Researcher: A phenylalanine sits in a loop at the binding site of our target, a YNCE-like beta-propeller domain-containing protein from Emticicia.

The target sequence is MNIQKLLYFFLFWAITSCSHKGIKFKGKINFPAAYVVNGGSNNISVIDLNTWEVRKTIPLNTKGNYPHHISLSPDRKKITIALPEFNFIQTHSQLHQMTDKKGGVIVMNARTGKIERNLPLPKANFNAVFSHDNSEIWSASVTHSGELYVFDAKTGAQKAVITLGADPTELVFSQDGTYVFVALEESSFILAVDTRSKQIKKYMKVDPFPTNVWSGKNGNIYVENKNLKTISIVDEDSLNTYEFIDLKFKPGQVAYNKSLNELWVCQAEDNKVAYFERNNNAWVLKSSIVTGQDAHAVIFSKDEKIAYIVNQKENTVSVIDVEKHQKVKDIPVGQSPNGIVLRE

The starting 92-residue minibinder is MASREEVFEKILDFIGEFGEERGNPDLARLRKDKELQKRLSDAVEEIYEAEEDSRRYYVSGVIAFLFHEKLIPREDLSDLKEGLYEVLDEVF

Backbone model:
């Protein structure tokens, strides 16, 4: 073996040994990363976006809780995870029968993976999301009376409780942070809450039994309706429902790709993500991409060239080349992954 | 306590009356269309079998059937839902 080959062998061995043992546990997450919440294994998988491999697994130690939903703060410094005492894989009716189930929010440092705060909630919560200016954390309690809890992000102090009068699900902020949008599942509405006044601004009529809301980050809110197989489209500024997409499948999460002007819609029951193009003032199904079992969540990279699909029943994240509409890799993660955020 | 058949009849009667008021002949004839009634029956059975605090949620099955079969236009879905809620409050 010549000296140059020996030097390469030594350097390779040293780098591999360091990253395998000490640096993983103690090192900062200083690489572009995806964070995947695994509800079934009570942990977070940290995927290195340069390699598409899990580099770190962060335990949450949440006995009796089912970590659900994951969100990144707008300044990319913090991550929130909901910790309901209820598994949202269960049927909707079973949640209501367990009204004594509690919830919580974990606030985690995105760079270190350390838990900085635990915020208890008296009732099971669906989500936990930072406000646009990073100053507040909003969380929806899933009960018939429905509450939004608002916390000061710096101190953890409860600032407000907003009674909705119906079951909330997903909540999303408008692009400019003026409104929070919330689906009311047993109604024919989503609502807009003014983030400054904490008051309900408007009820916006949608197809009845809306199951979730998703931001296109394009001035539109997409209202998922699994039961009717539709998407209602709401303008964030006018607060008007102005369009409907009729589907032949139960929709899941919706994401908008600005570069291609495409809507991507999780088609979970068929293990696919569907994508729609804008044609003659309508959204038209273009095709679909097979990803993995129970394609539950979708997110685009910042440059919109890569998509990540969470396959909840396969315990994988699919990597999609967006321009080619082609799956290029499946990344093993923990059990029953249900959410993903990117810190690029 | 209303029987399974009494619940089914009250739901069908309401949908028929709703159809008549909206000028919708497909809904107006539903209570006389045994084939449509048979196809709807699973959704109505889910309502009957449901626990009290989840019963309103299963109204979604009736609404989805009628919409997917193109028997009701989108603009009437919310009003039909509210009317079915009122029927359930009377029956249960």
């Amino acid at each position: 073996m010549n000296i140059q080959k020996l030097l390469y062998f030594f350097l390779f061995w040293a780098i591999t040994s360091c990253s395998h043992k000490g640096i993983k546990f103690k090192g900062k997450i200083n690489f572009p990363a995806a964070y995947v919440v695994n509800g079934g294994s009570n942990n977070i998988s940290v995927i290195d976006l340069n390699t598409w491999e899990v580099r770190k697994t962060i335990p949450l130690n949440t006995k009796g809780n089912y970590p659900h939903h994951i969100s990144l703060s707008p300044d990319r410094k913090k991550i929130t995870i909901a910790l309901p005492e209820f598994n949202f894989i269960q049927t909707h009716s079973q949640l209501h029968q367990m009204t004594d189930k509690k919830g919580g929010v974990i606030v985690m440092n995105a760079r270190t993976g350390k838990i900085e705060r635990n915020l208890p909630l008296p009732k099971a919560n669906f989500n936990a999301v930072f406000s646009h200016d990073n100053s507040e954390i909003w969380s929806a309690s899933v009960t018939h009376s429905g509450e939004l809890y608002v916390f000061d992000a710096k101190t953890g102090a409860q600032k407000a409780v907003i009674t909705l009068g119906a079951d909330p699900t997903e909540l999303v902020f408008s692009q400019d942070g003026t409104y929070v949008f919330v689906a009311l599942e047993e109604s024919s509405f989503i609502l807009a809450v003014d983030t400054r006044s904490k008051q309900i601004k408007k009820y916006m009529k949608v197809d009845p039994f809306p199951t979730n809301v998703w931001s296109g980050k394009n001035g539109n809110i997409y209202v998922e309706n699994k039961n009717l197989k539709t998407i209602s489209i709401v303008d964030e500024d006018s607060l008007n429902t102005y369009e409907f997409i009729d589907l032949k499948f139960k929709p899941g999460q919706v994401a908008y790709n600005k570069s291609l002007n495409e809507l991507w819609v999780c088609q979970a029951e068929d293990n696919k993500v569907a994508y729609f193009e804008r044609n003659n003032n309508a959204w038209v199904l273009k095709s679909s991409i097979v990803t993995g079992q129970d394609a539950h969540a979708v997110i685009f990279s910042k440059d919109e060239k890569i998509a990540y699909i969470v396959n909840q029943k396969e315990n994988t994240v699919s990597v999609i080349d967006v321009e080619k509409h082609q799956k290029v890799k499946d990344i093993p993660v923990g059990q029953s992954p249900n959410g993903i955020v990117l810190r690029e | 306590m209303a029987s399974r058949e009494e619940v089914f009849e009250k739901i069908l009667d309401f949908i028929g009356e709703f159809g008549e008021e909206r000028g919708n002949p497909d809904l107006a004839r539903l209570r006389k269309d045994k084939e449509l009634q048979k196809r709807l029956s699973d959704a109505v059975e889910e309502i009957y079998e449901a626990e009290e605090d989840s019963r309103r949620y299963y109204v979604s099955g009736v609404i989805a059937f009628l919409f997917h079969e193109k028997l009701i236009p989108r603009e009437d879905l919310s009003d039909l839902k509210e009317g079915l809620y009122e029927v359930l409050d009377e029956v249960f």

How do they meet?

Modeller: Binder helices 4 and 5 rest against target loops carrying that phenylalanine, F209, along with P208 and L228. Every structure and outcome here is computed, with no experiment behind it.

Researcher: Any binding penalty from E to D at position 51 with Y to F at position 85?

Modeller: None; the prediction is a bonus. Loop residue D51 gains a hydrogen bond to target Q97. On helix 5, F85 loses tyrosine's bond to the target's E186 backbone but still leans on F209, so the hydroxyl seems dispensable. This candidate becomes the parent.

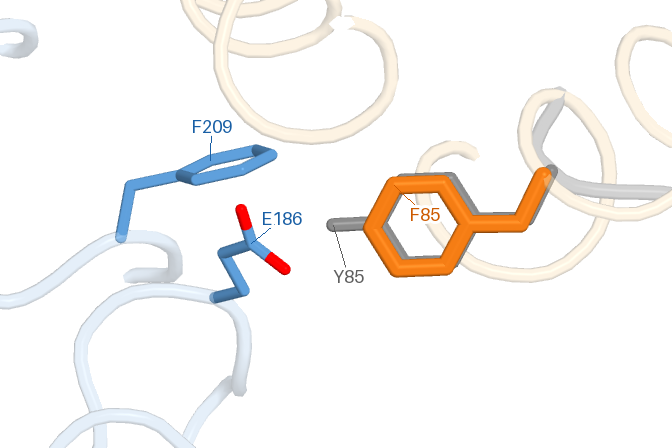
Y to F at position 85 beside target E186 and F209, with the old side chain gray, the new orange and the target blue. The close-ups each come from a single predicted structure, whose polar contacts are dashed; the description keeps to bonds found in a majority of the models.

Researcher: What happens with Y to F at position 57 and L to Y at position 77?

Modeller: Predicted binding gets much weaker. On helix 4, F57 loses the hydrogen bond to target N227 and only grazes H92. On helix 5, Y77 reaches target L228 as well as P208, while binder H68 loses its bond to L228's backbone. The missing hydroxyl or the added bulk could be responsible.

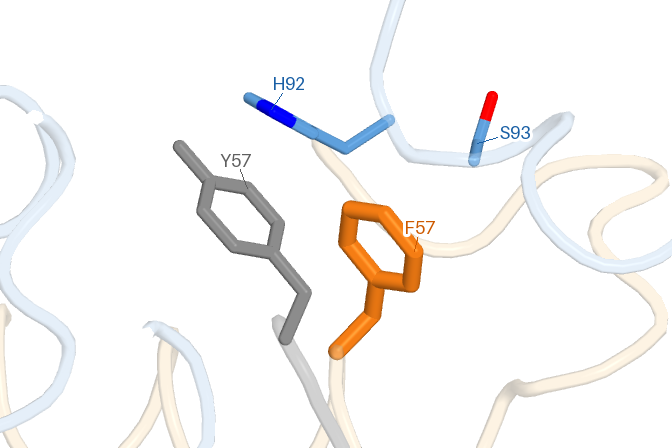
Y to F at position 57 near target H92 and S93, the old binder overlaid on the new pose.

Researcher: How does K to M at position 81 compare with the parent?

Modeller: It outperforms the parent in predicted affinity and replaces it. This helix 5 residue keeps target S187 and F209, though it leaves P208, and binder R56 and Y57 gain contacts. An uncharged chain probably suits the aromatic neighbour better than lysine.

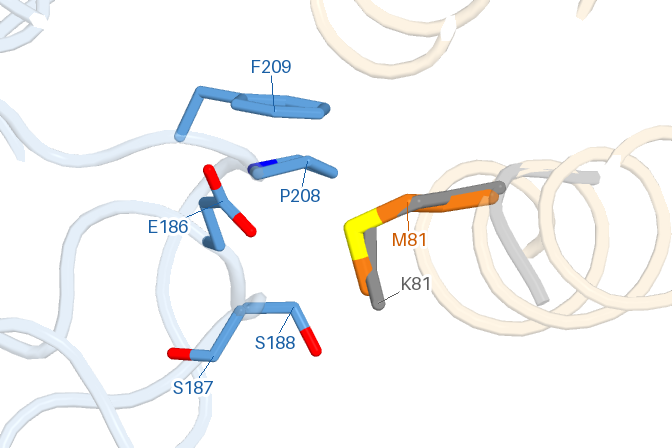
K to M at position 81 near target S187, P208 and F209.

Researcher: How do R to S at position 55 and R to Y at position 56 affect recognition?

Modeller: It looks essentially the same in the model, so the parent stays. On helix 4, position 55 has no lasting contact either way, and Y56 covers target E186 and F209 as arginine does.

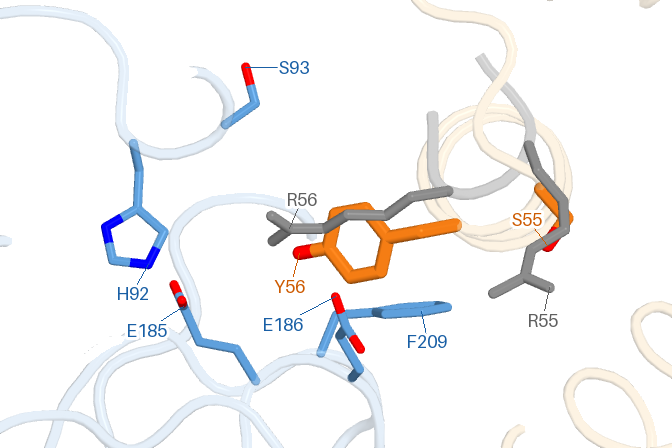
R to Y at position 56 and R to S at position 55, with target E186 and F209.

Researcher: Does F to W at position 67 lose or gain affinity?

Modeller: Neither, by prediction, and it is not kept. This helix 4 ring stays against target L228 and T230 and adds a hydrogen bond to L228's backbone. Binder H68 moves its own bond from there to N227's backbone, so the changes may balance.

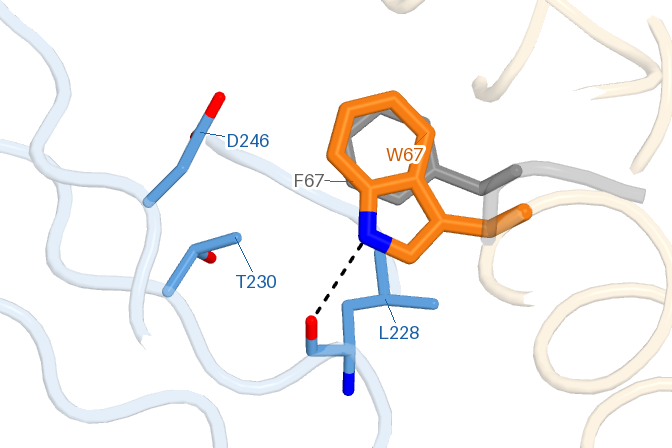
F to W at position 67 beside target L228 and T230.

Researcher: Any penalty from I to V at position 63 with F to L at position 67?

Modeller: Yes, a large predicted penalty. V63, on helix 4, settles against target L228, but L67 no longer reaches T230, and binder H68 loses its packing on L228. Shrinking both side chains may leave this patch underfilled.

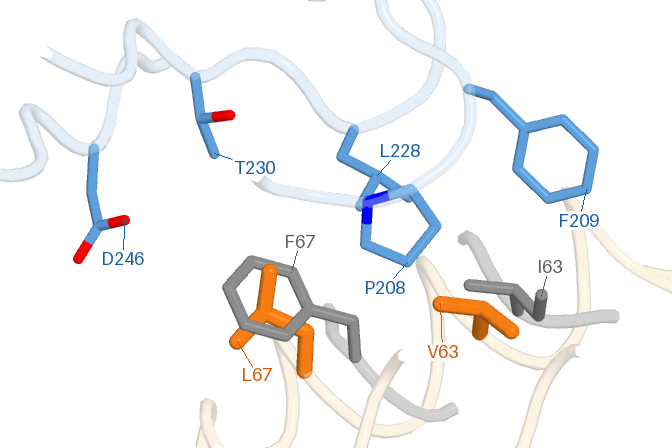
F to L at position 67 and I to V at position 63, with target F209, L228 and T230.

Researcher: What if we go back from D to E at position 51?

Modeller: Predicted binding is roughly unchanged, so D51 stays. Either residue merely brushes target S93, and the parent no longer shows the Q97 bond. That suggests the earlier gain owes more to F85.

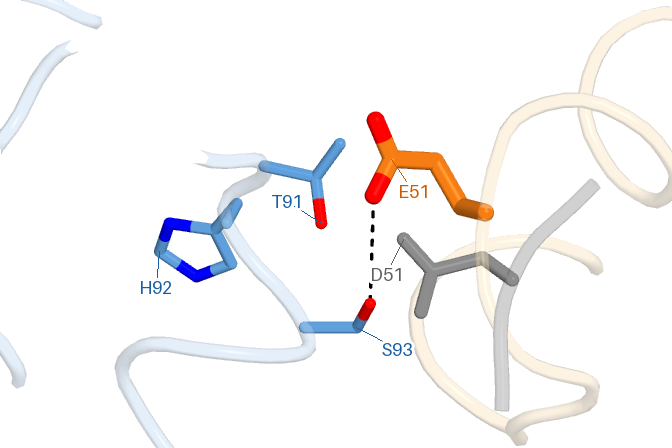
D to E at position 51 near target H92 and S93.

Researcher: How does S to G at position 60 with L to F at position 77 compare?

Modeller: It falls far short of the parent in the prediction. No reliable pose emerges, so new contacts cannot be read. In the parent, S60 touches target F209 and L77 touches P208. Glycine might loosen helix 4, or phenylalanine might crowd the interface.

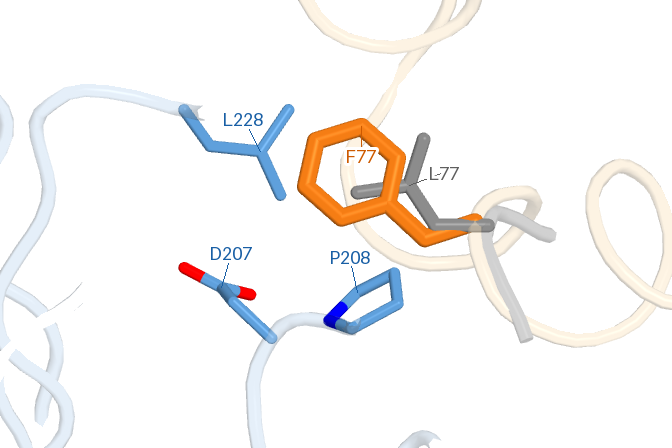
L to F at position 77 with target D207, P208 and L228.

Researcher: What do I to M at position 63 and R to H at position 74 do to recognition?

Modeller: Predicted recognition suffers badly. Position 63 remains only lightly engaged. On helix 5, R74 forms salt bridges with target D207 and D246; H74 keeps hydrogen bonds to both but is mostly uncharged. Lost charge pairing is the likely cause, though the mutations come together.

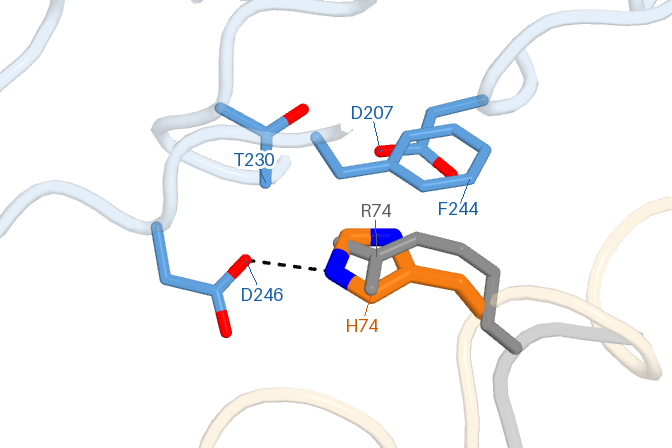
R to H at position 74 among target D207, F244 and D246.

Researcher: Is affinity lost or gained with R to N at position 55 and V to A at position 59?

Modeller: Neither is predicted, and the parent stands. Position 55 still has no stable partner. A59, on helix 4, nearly loses target F209, but new hydrogen bonds from binder Y57 to H92 and S60 to N227 may compensate.

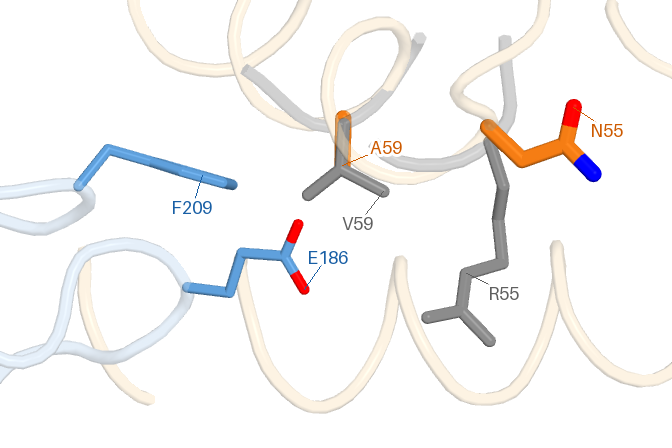
V to A at position 59 and R to N at position 55, with target E186 and F209.

Researcher: Any penalty from F to M at position 67 with S to N at position 78?

Modeller: Yes, a heavy one is predicted. Yet M67 retains target L228 and T230, and N78, on helix 5, retains K205 and the hydrogen bond to S188. Binder S60 loses a backbone bond to N227, but the contacts hardly explain such a drop.

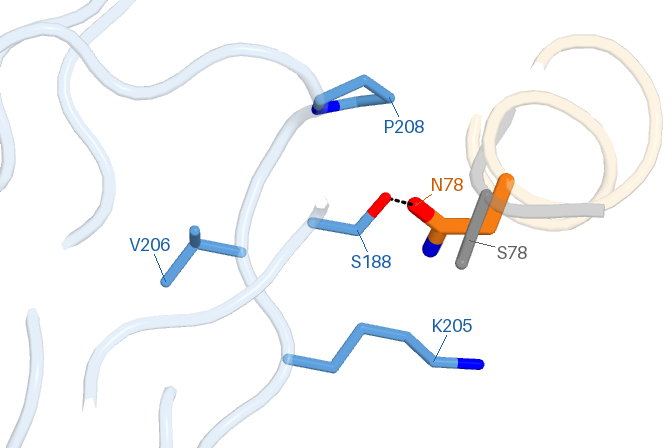
S to N at position 78 beside target S188 and K205.

Researcher: What happens with D to T at position 53?

Modeller: Predicted binding gets weaker. Neither residue holds a consistent target contact here, so the interface offers no explanation. Aspartate might stabilise the start of helix 4 better.

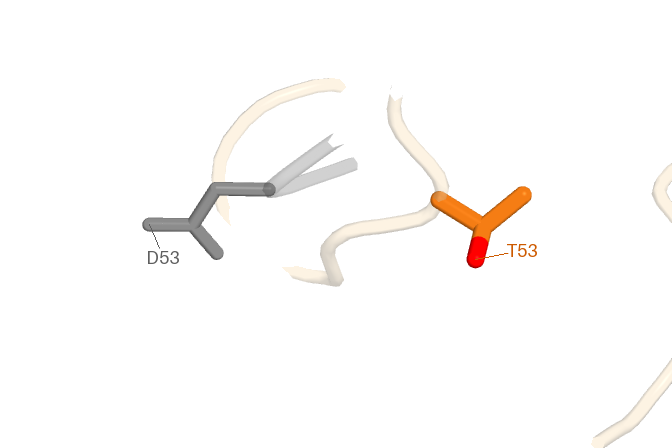
D to T at position 53, the old binder overlaid on the new pose, with no target residue close enough to draw.

Researcher: How does L to R at position 77 with F to M at position 85 compare?

Modeller: Its predicted affinity is far below the parent's, with no trustworthy pose. The parent sets these side chains against target P208 and F209. A charge beside the proline could be costly, as could losing the aromatic ring.

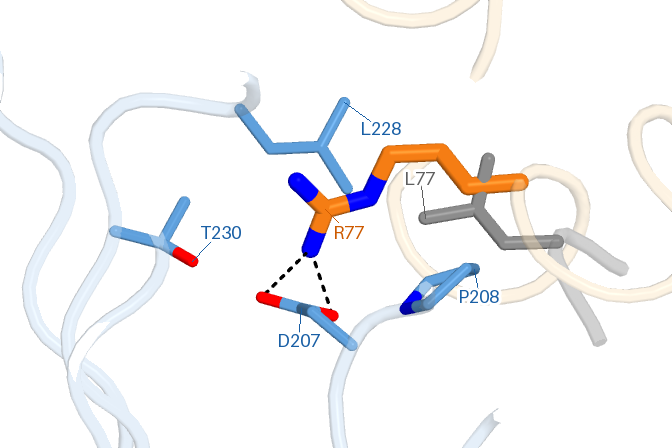
L to R at position 77 with target D207, P208 and L228.

Researcher: How do F to W at position 67 and L to I at position 77 affect recognition?

Modeller: Predicted recognition improves, and both are kept. W67 again bonds to the target's L228 backbone, while I77 touches L228 as well as P208. Since W67 alone is neutral, isoleucine appears to make the difference, at least alongside tryptophan, perhaps by fitting compactly between those residues.

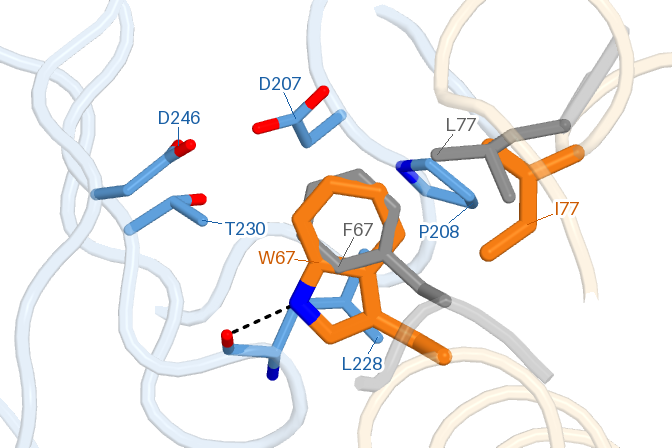
F to W at position 67 and L to I at position 77, with target P208, L228 and T230.

Researcher: Which design is best overall?

Modeller: That last candidate, carrying D51, W67, I77, M81 and F85. It is predicted to bind far better than the start, with a confidently modelled interface.

Its sequence is MASREEVFEKILDFIGEFGEERGNPDLARLRKDKELQKRLSDAVEEIYEADEDSRRYYVSGVIAFLWHEKLIPREDISDLMEGLFEVLDEVF

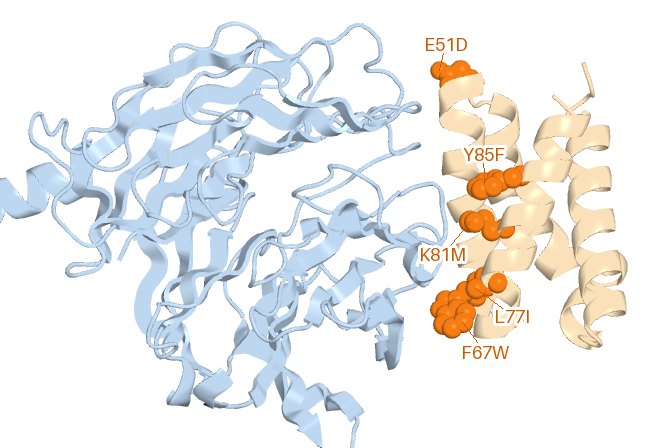
The final complex, target pale blue and binder pale orange, with side chains that differ from the start as orange spheres.

Researcher: What does this target want from a binder?

Modeller: The predictions favor nonpolar side chains around target F209, especially binder M81 and F85, supported by V59 and I63. They favor a compact hydrophobe at 77 against P208 and L228, an aromatic at 67 over L228 and T230, and arginine at 74 for D207 and D246. Binder H68 and S78 supply hydrogen bonds to the target's N227 backbone and S188. Positions 51, 55, 56 and 59 tolerate the changes tried.

They disfavor threonine at 53. Aromatics or arginine at 77, nonaromatic residues at 67 and histidine at 74 also look worth avoiding, though each appears only with a second mutation that may share the blame.